Scientist: What is the target, and where does the binder sit?

Colleague: It is a KOW domain-containing protein from Heliorestis, possibly just one domain of it. The site is a patch of strands and adjoining loops, where hydrophobic side chains lie beside several arginines. All structures and binding effects here are predictions from scoring modelled interfaces, with nothing measured.

Scientist: The target sequence is: MDKKLPVRKKRVRPKSIVSPLQYRKRARALLGKVVVLQTRFRTFVGCLVEVKKGYVALKVFSRVGRVFITIRIPVRSIRRLIAFPCP

The starting design, a 92-residue minibinder, is: NIYLKIMIKMLKILIKKIKKAKKKHPKYKKEFSELEENASDLLGIAEDIAEKEEKGEAYPEELSPEFLMMLMMFVLGYKMEYLMILEKIKNQ

Here is the predicted structure of the unmutated complex.
Amino acid sequence: MDKKLPVRKKRVRPKSIVSPLQYRKRARALLGKVVVLQTRFRTFVGCLVEVKKGYVALKVFSRVGRVFITIRIPVRSIRRLIAFPCP
Amino acid sequence: NIYLKIMIKMLKILIKKIKKAKKKHPKYKKEFSELEENASDLLGIAEDIAEKEEKGEAYPEELSPEFLMMLMMFVLGYKMEYLMILEKIKNQ
Repeated sequence: MDKKLPVRKKRVRPKSIVSPLQYRKRARALLGKVVVLQTRFRTFVGCLVEVKKGYVALKVFSRVGRVFITIRIPVRSIRRLIAFPCP
Repeated sequence: NIYLKIMIKMLKILIKKIKKAKKKHPKYKKEFSELEENASDLLGIAEDIAEKEEKGEAYPEELSPEFLMMLMMFVLGYKMEYLMILEKIKNQ
């Protein structure tokens, strides 16, 4: 179903898109990989260690404590999630 | 921040090359499209951080040398992936 356009020919640009369900499938494929995860406010780099229905968990290095910590990021807050390129 | 500017320039150049290669080699359209998407997302991330820095709104960790070097590793990795696809084309 084309949301519009008759119009035209249009191609539908995914509007970032991604339903939570589809996004969860994409994130599960990246489990265990180093990722860049952008939210509206901040970008993180770390290992994706958990994917749940409402959040993902990312293991990041904390410079303050000089230790790795796990943070939970709500799926709804994620704008972009990309994995470290593998040859 | 000079690292962000370098990354943005490198990504813009890389994305242009990917788009040209994708048109020139339709058989590899899927591989180039996936690479283009990842490189474009990373470009958007770098541009967003640079914009926040200009406004004084960037999170300090996003400007640290370690963080920015990790992003550069992603940029270089995507450039290497591009070159590997080209090598496959040359060897077929």

How do they meet?

Colleague: The binder's second helix lies against target Val36, Gln38, Thr43, Arg80 and Ile82. A binder loop passes target Arg42 and Arg63, and the third helix covers the stretches around Val35, Phe44 and Ala83. Changes always refer to the binder.

Scientist: The opening round changes tyrosine 59 to lysine. That loop tyrosine rests against target Arg42. What happens?

Colleague: The variant is predicted to bind worse, and it has no reliable pose. Lysine probably makes a poor neighbor for arginine, since both are positive. The starting design remains the current lead.

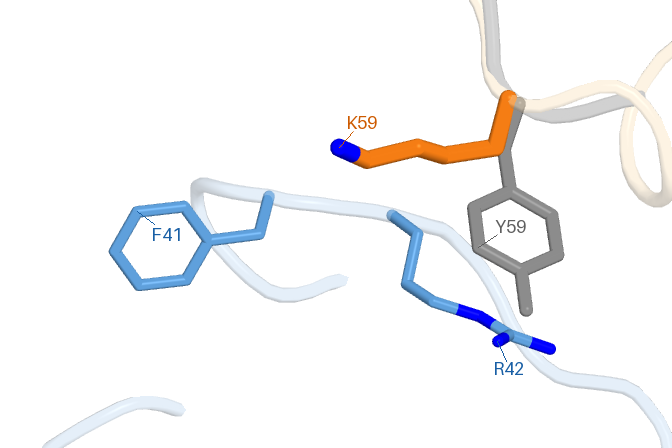
Tyrosine 59 to lysine near target Phe41 and Arg42, with the old side chain gray, the new one orange and target residues blue. In every panel, a dashed line is a polar contact in that particular model; the description keeps to bonds found in a majority of the models.

Scientist: What about isoleucine 45 to leucine? In the second helix, Ile45 touches target Val36, Gln38, Thr43 and Arg80.

Colleague: Expect a much weaker binder, with no dependable placement on the target. Both side chains are hydrophobic and equal in size, so this spot may need isoleucine's branch close to the backbone.

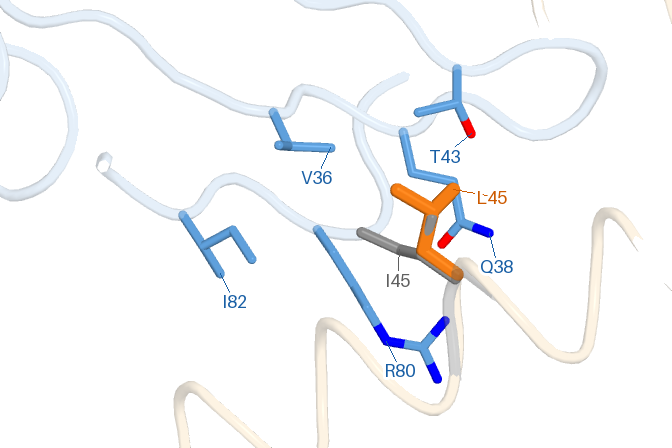
Isoleucine 45 to leucine, overlaid on the earlier pose, with target Val36, Gln38, Thr43, Arg80 and Ile82.

Scientist: Next come tyrosine 3 to aspartate and leucine 71 to methionine. Tyr3, in the first helix, has no stable target contact, while Leu71, in the third, meets target Val36.

Colleague: The pair is computed to be favorable and becomes the current lead. Asp3 stays off the target, Met71 still meets Val36, and binder Phe74 gains contact with target Ile82. Flexible methionine may let the helix settle, but neither change can be credited alone.

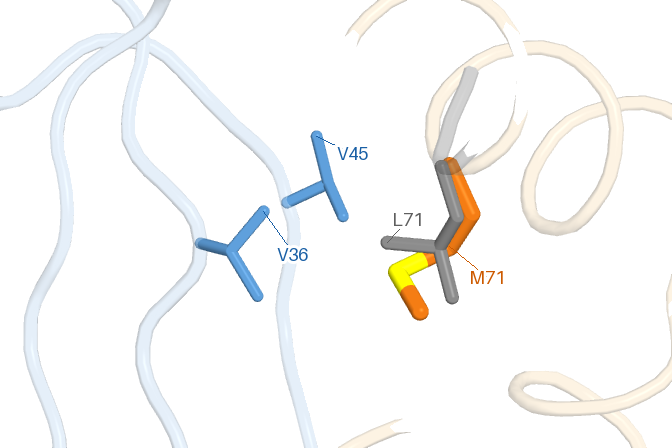
Leucine 71 to methionine beside target Val36 and Val45.

Scientist: And alanine 46 to leucine with lysine 52 to glutamate, both in the second helix? Ala46 has no regular target partner, and Lys52 hydrogen-bonds to the backbone of target Phe41.

Colleague: That design is far inferior by the score, and its pose is uncertain. Glutamate cannot donate lysine's hydrogen bond, and leucine might crowd its neighbors. Either could be responsible.

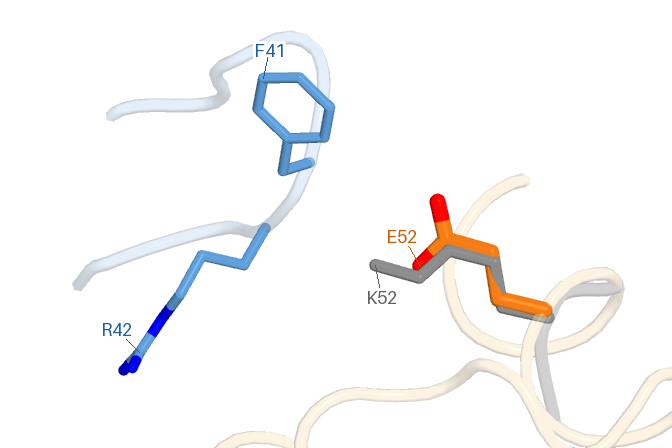
Lysine 52 to glutamate, overlaid on the earlier pose, near target Phe41 and Arg42.

Scientist: Asp48, on the same helix, hydrogen-bonds to target Gln38 and forms a salt bridge with Arg80. How does aspartate 48 to isoleucine fare?

Colleague: It is predicted to bind far worse, and no convincing complex emerges. Isoleucine can make neither interaction, which presumably leaves those polar target groups without a partner.

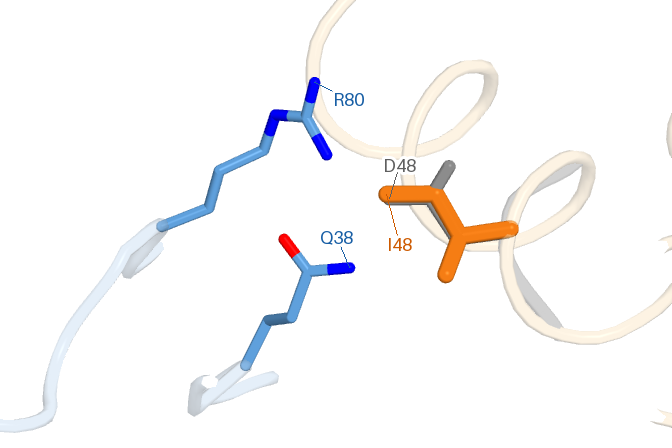
Aspartate 48 to isoleucine, overlaid on the earlier pose, with target Gln38 and Arg80.

Scientist: Then glutamate 61 to aspartate, in the loop. In the current lead, Glu61 lies against target Arg42 and pairs with its charge.

Colleague: Predicted binding is about the same, so Glu61 stays. Aspartate keeps the salt bridge despite losing the packing, suggesting that either acid can reach this arginine.

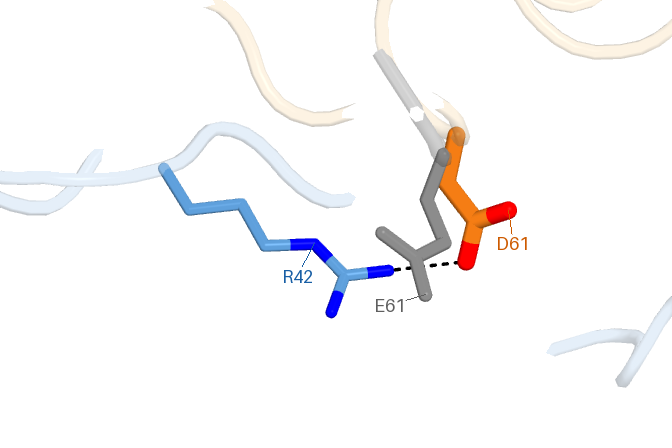
Glutamate 61 to aspartate beside target Arg42.

Scientist: What of phenylalanine 67 to valine? This third-helix ring covers target Thr43, Phe44 and Val45.

Colleague: The change is computed to be strongly unfavorable, with no trustworthy pose. Valine is hydrophobic too, but probably too small to span that stretch.

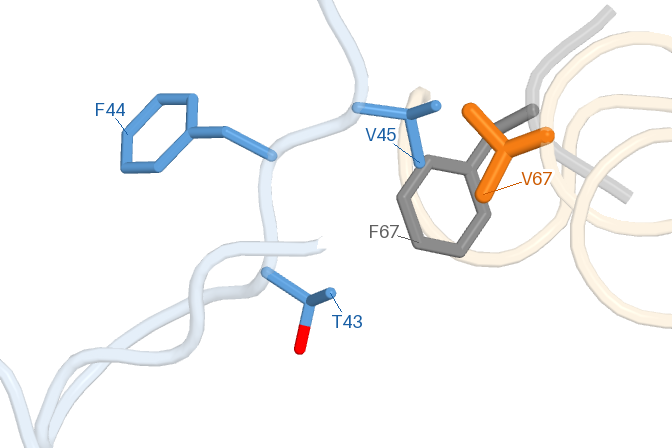
Phenylalanine 67 to valine with target Thr43, Phe44 and Val45.

Scientist: This round combines leucine 42 to alanine and tyrosine 59 to glycine. Binder Leu42 contacts target Ile82, and Tyr59 now touches target Phe41 and Arg42.

Colleague: A much weaker binder is expected. Ala42 only grazes Ile82, and Gly59 holds no lasting contact. Binder Ile45 shifts toward target Ile82 and away from Val36 and Thr43, while binder Asp41 loses its salt bridge to target Arg80. Binder Glu62 gains contacts with Thr43, but apparently too little to offset the lost packing. The two changes' effects can't be separated.

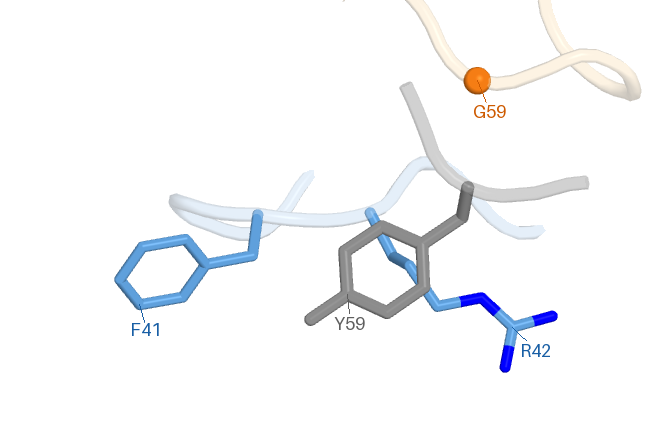
Tyrosine 59 to glycine near target Phe41 and Arg42.

Scientist: Suppose we take aspartate 48 to glutamate with tyrosine 59 to arginine. The old residues engage target Gln38 and Arg80, and Phe41 and Arg42, respectively.

Colleague: By the score that is far inferior, and the binder's position is unresolved. Glutamate keeps the charge but may overshoot its partners, while the new arginine may repel Arg42. This pairing doesn't show which matters more.

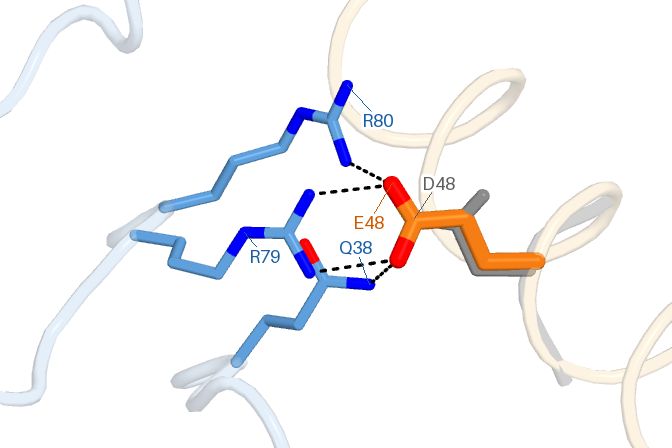
Aspartate 48 to glutamate with target Gln38, Arg79 and Arg80.

Scientist: How about glutamate 62 to isoleucine? From the loop, Glu62 leans on target Arg42 and hydrogen-bonds to the backbone of Thr43.

Colleague: The variant is predicted to bind much worse and lacks a credible pose. Isoleucine's side chain cannot accept a hydrogen bond, so the loop likely loses an anchor, along with a negative charge near Arg42.

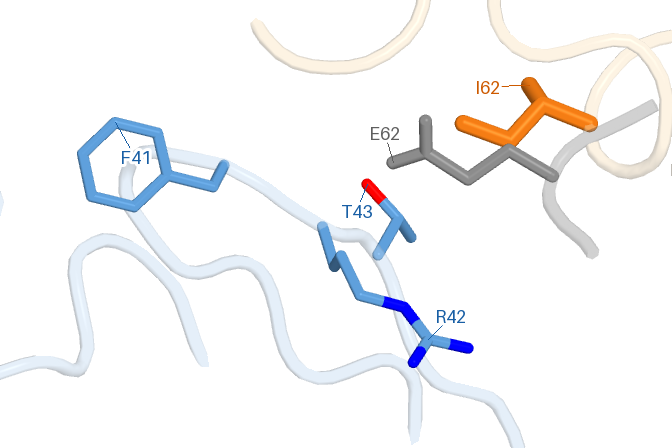
Glutamate 62 to isoleucine near target Phe41, Arg42 and Thr43.

Scientist: Now alanine 39 to leucine, in the second helix. Ala39 makes no consistent target contact.

Colleague: This is expected to be a stronger binder, and it takes over as the current lead. Leu39 doesn't engage the target either. However, binder Tyr78 gains target Ile82 and binder Glu81 gains target Pro85, while binder Ile45 loses target Val36. Leucine may adjust how the binder's helices pack together, an indirect effect.

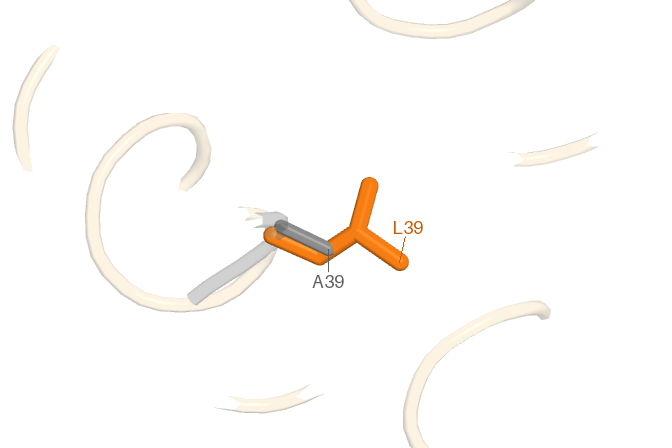
Alanine 39 to leucine, with no target residue close enough to draw.

Scientist: What about isoleucine 49 to phenylalanine plus glutamate 66 to isoleucine? Ile49, in the second helix, brushes target Thr43, and Glu66, in the third, forms a salt bridge with target Arg63.

Colleague: Together they are computed to be highly unfavorable. Neither new residue keeps a stable target contact. The lost salt bridge is a plausible cause, though the bulky ring could also contribute.

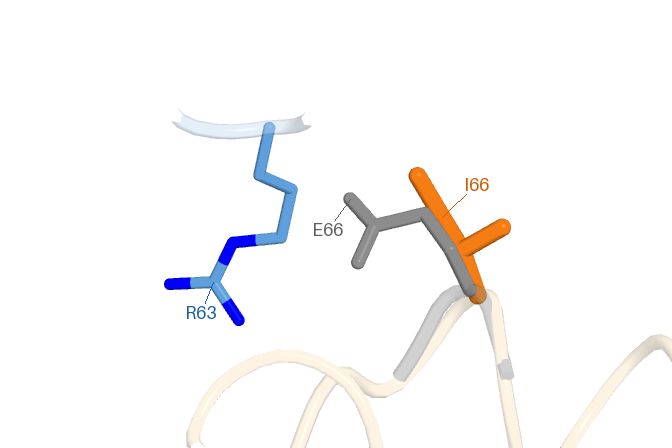
Glutamate 66 to isoleucine near target Arg63.

Scientist: Another pair is glutamate 37 to phenylalanine and tyrosine 78 to arginine. Glu37, in the second helix, just reaches target Lys15. Tyr78, in the third, lies on target Ile82 and Pro85 and hydrogen-bonds to the backbone of Ala83.

Colleague: That design is predicted to bind far worse, with no reliable docking. Arginine may be a poor substitute for a ring that both packs and bonds, but the loss of Glu37 could matter as well.

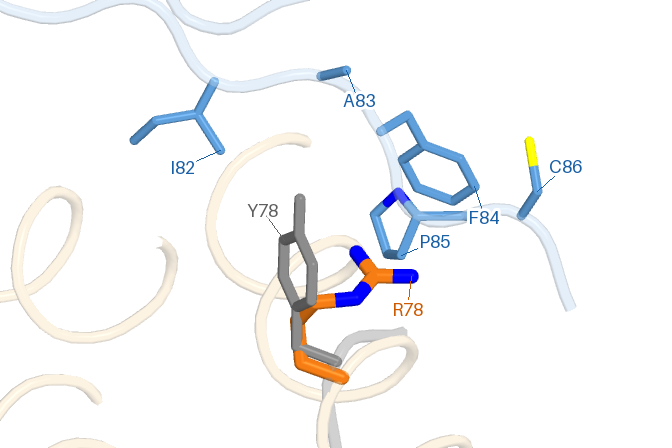
Tyrosine 78 to arginine, overlaid on the earlier pose, with target Ile82, Ala83, Phe84, Pro85 and Cys86.

Scientist: How does tyrosine 59 to lysine do in the current lead, where the ring touches target Phe41 and Arg42?

Colleague: It comes out far inferior by the score. Lysine only skims both residues, so it seems to lack the broad face that tyrosine offers them.

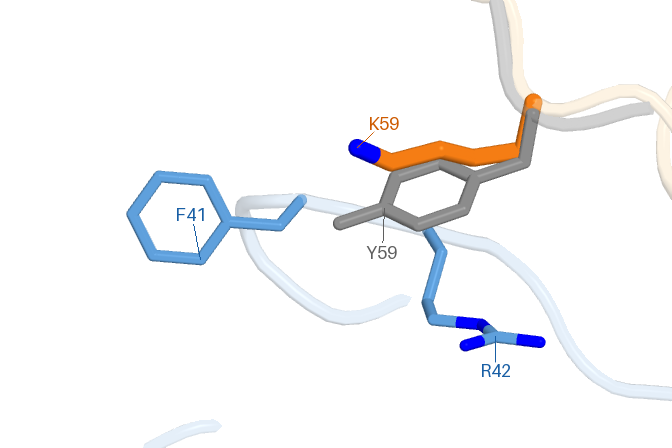
Tyrosine 59 to lysine beside target Phe41 and Arg42.

Scientist: And glutamate 37 to alanine by itself? That glutamate has only its faint contact with target Lys15.

Colleague: The result is expected to be a far weaker binder. Alanine has no steady partner on the target, but losing so marginal a contact doesn't explain the size of the drop. Longer-range attraction to this positively charged target is one possibility. It also cautions against blaming Arg78 alone for the earlier pair.

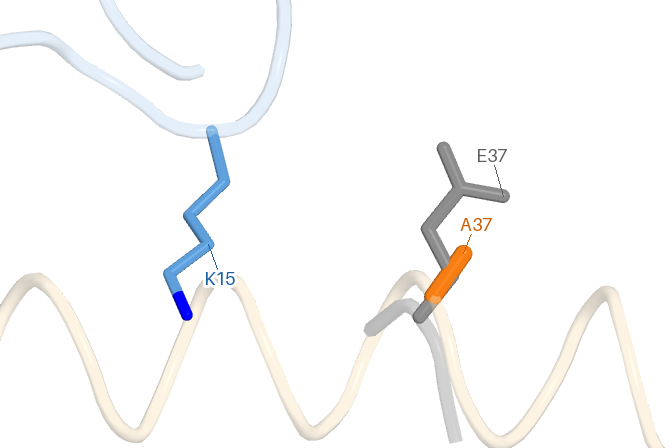
Glutamate 37 to alanine near target Lys15.

Scientist: Next is glutamate 81 to arginine. In the third helix, Glu81 rests on target Pro85.

Colleague: It is predicted to bind better and becomes the current lead. Arg81 keeps the Pro85 contact and adds a hydrogen bond to the backbone of target Cys86. Its length and ability to donate hydrogen bonds probably suit this edge of the site.

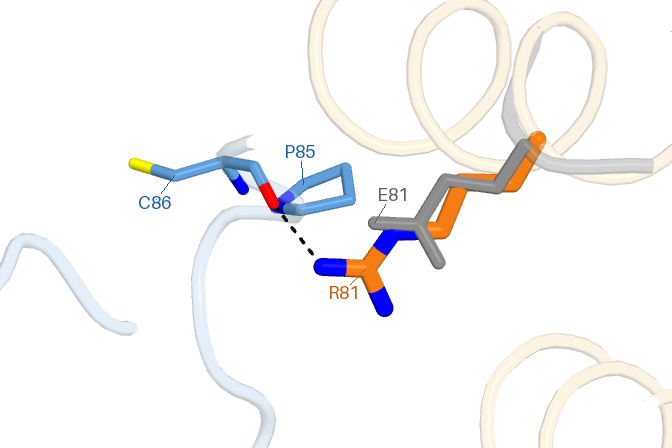
Glutamate 81 to arginine with target Pro85 and Cys86.

Scientist: With Arg81 in place, what does tyrosine 59 to lysine do? Here the tyrosine contacts target Arg42.

Colleague: The change is computed to be unfavorable. Lysine does lie against Arg42, but binder Phe67 loses target Phe44. Like charges side by side may unsettle the loop and the neighboring helix, so keeping a contact isn't enough.

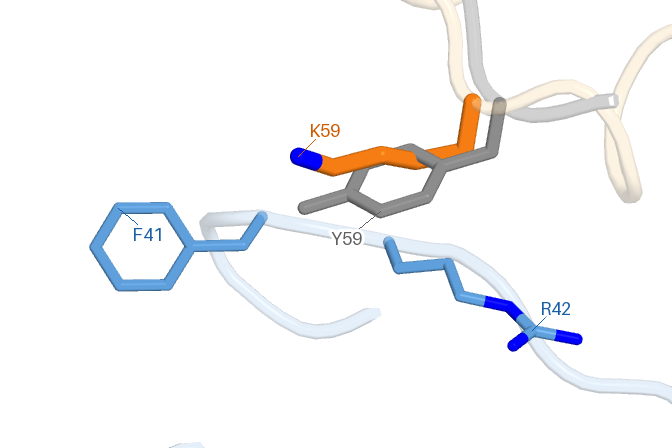
Tyrosine 59 to lysine with target Phe41 and Arg42.

Scientist: What about glutamate 87 to isoleucine? That third-helix glutamate has no persistent target contact.

Colleague: The two designs are about level by the score, so Glu87 stays. Isoleucine makes no steady contact either, which fits a position outside the interface.

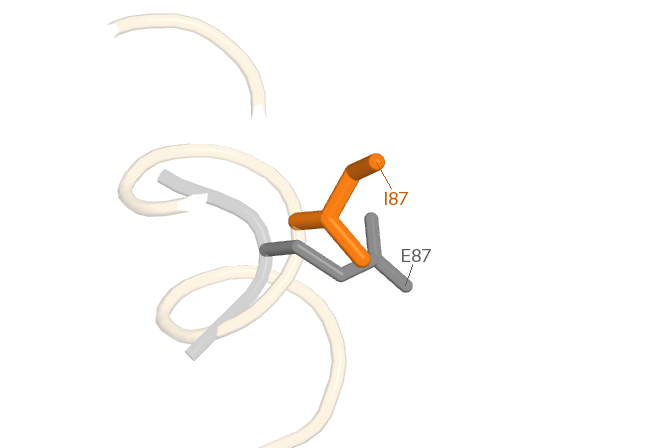
Glutamate 87 to isoleucine, with no target residue near enough to show.

Scientist: Which design is best overall?

Colleague: The one carrying tyrosine 3 to aspartate, alanine 39 to leucine, leucine 71 to methionine and glutamate 81 to arginine. It is predicted to bind far better than the start, with a confidently modelled interface.

Its sequence is: NIDLKIMIKMLKILIKKIKKAKKKHPKYKKEFSELEENLSDLLGIAEDIAEKEEKGEAYPEELSPEFLMMMMMFVLGYKMRYLMILEKIKNQ

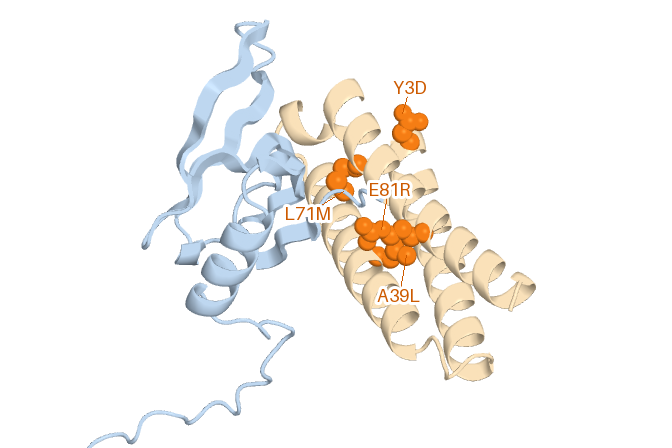
The final complex, with the target pale blue, the binder pale orange and side chains that differ from the start as orange spheres.

Scientist: So what does this target want from a binder?

Colleague: The predictions favor a hydrophobic center with closely fitted shapes: binder Ile45 against target Gln38, Thr43 and Arg80, and the large Phe67 ring across target Thr43 to Val45. Binder Leu42, Met70, Met71, Phe74 and Tyr78 complete that surface in the model, though none is tested alone.

Around it, they favor acids facing the target's arginines: Asp41 and Asp48 toward Arg80, either acid at 61 and Glu62 beside Arg42, and Glu66 toward Arg63. They also favor binder Tyr59 against Arg42, and Arg81 bonding to the target backbone, as Lys52 and Tyr78 do. Binder Leu39 and Glu37 seem to help with little or no direct contact.

They argue against reshaping Ile45, shrinking Phe67, placing a positive charge at 59, or trading the acids at 48 and 62 for hydrophobic side chains.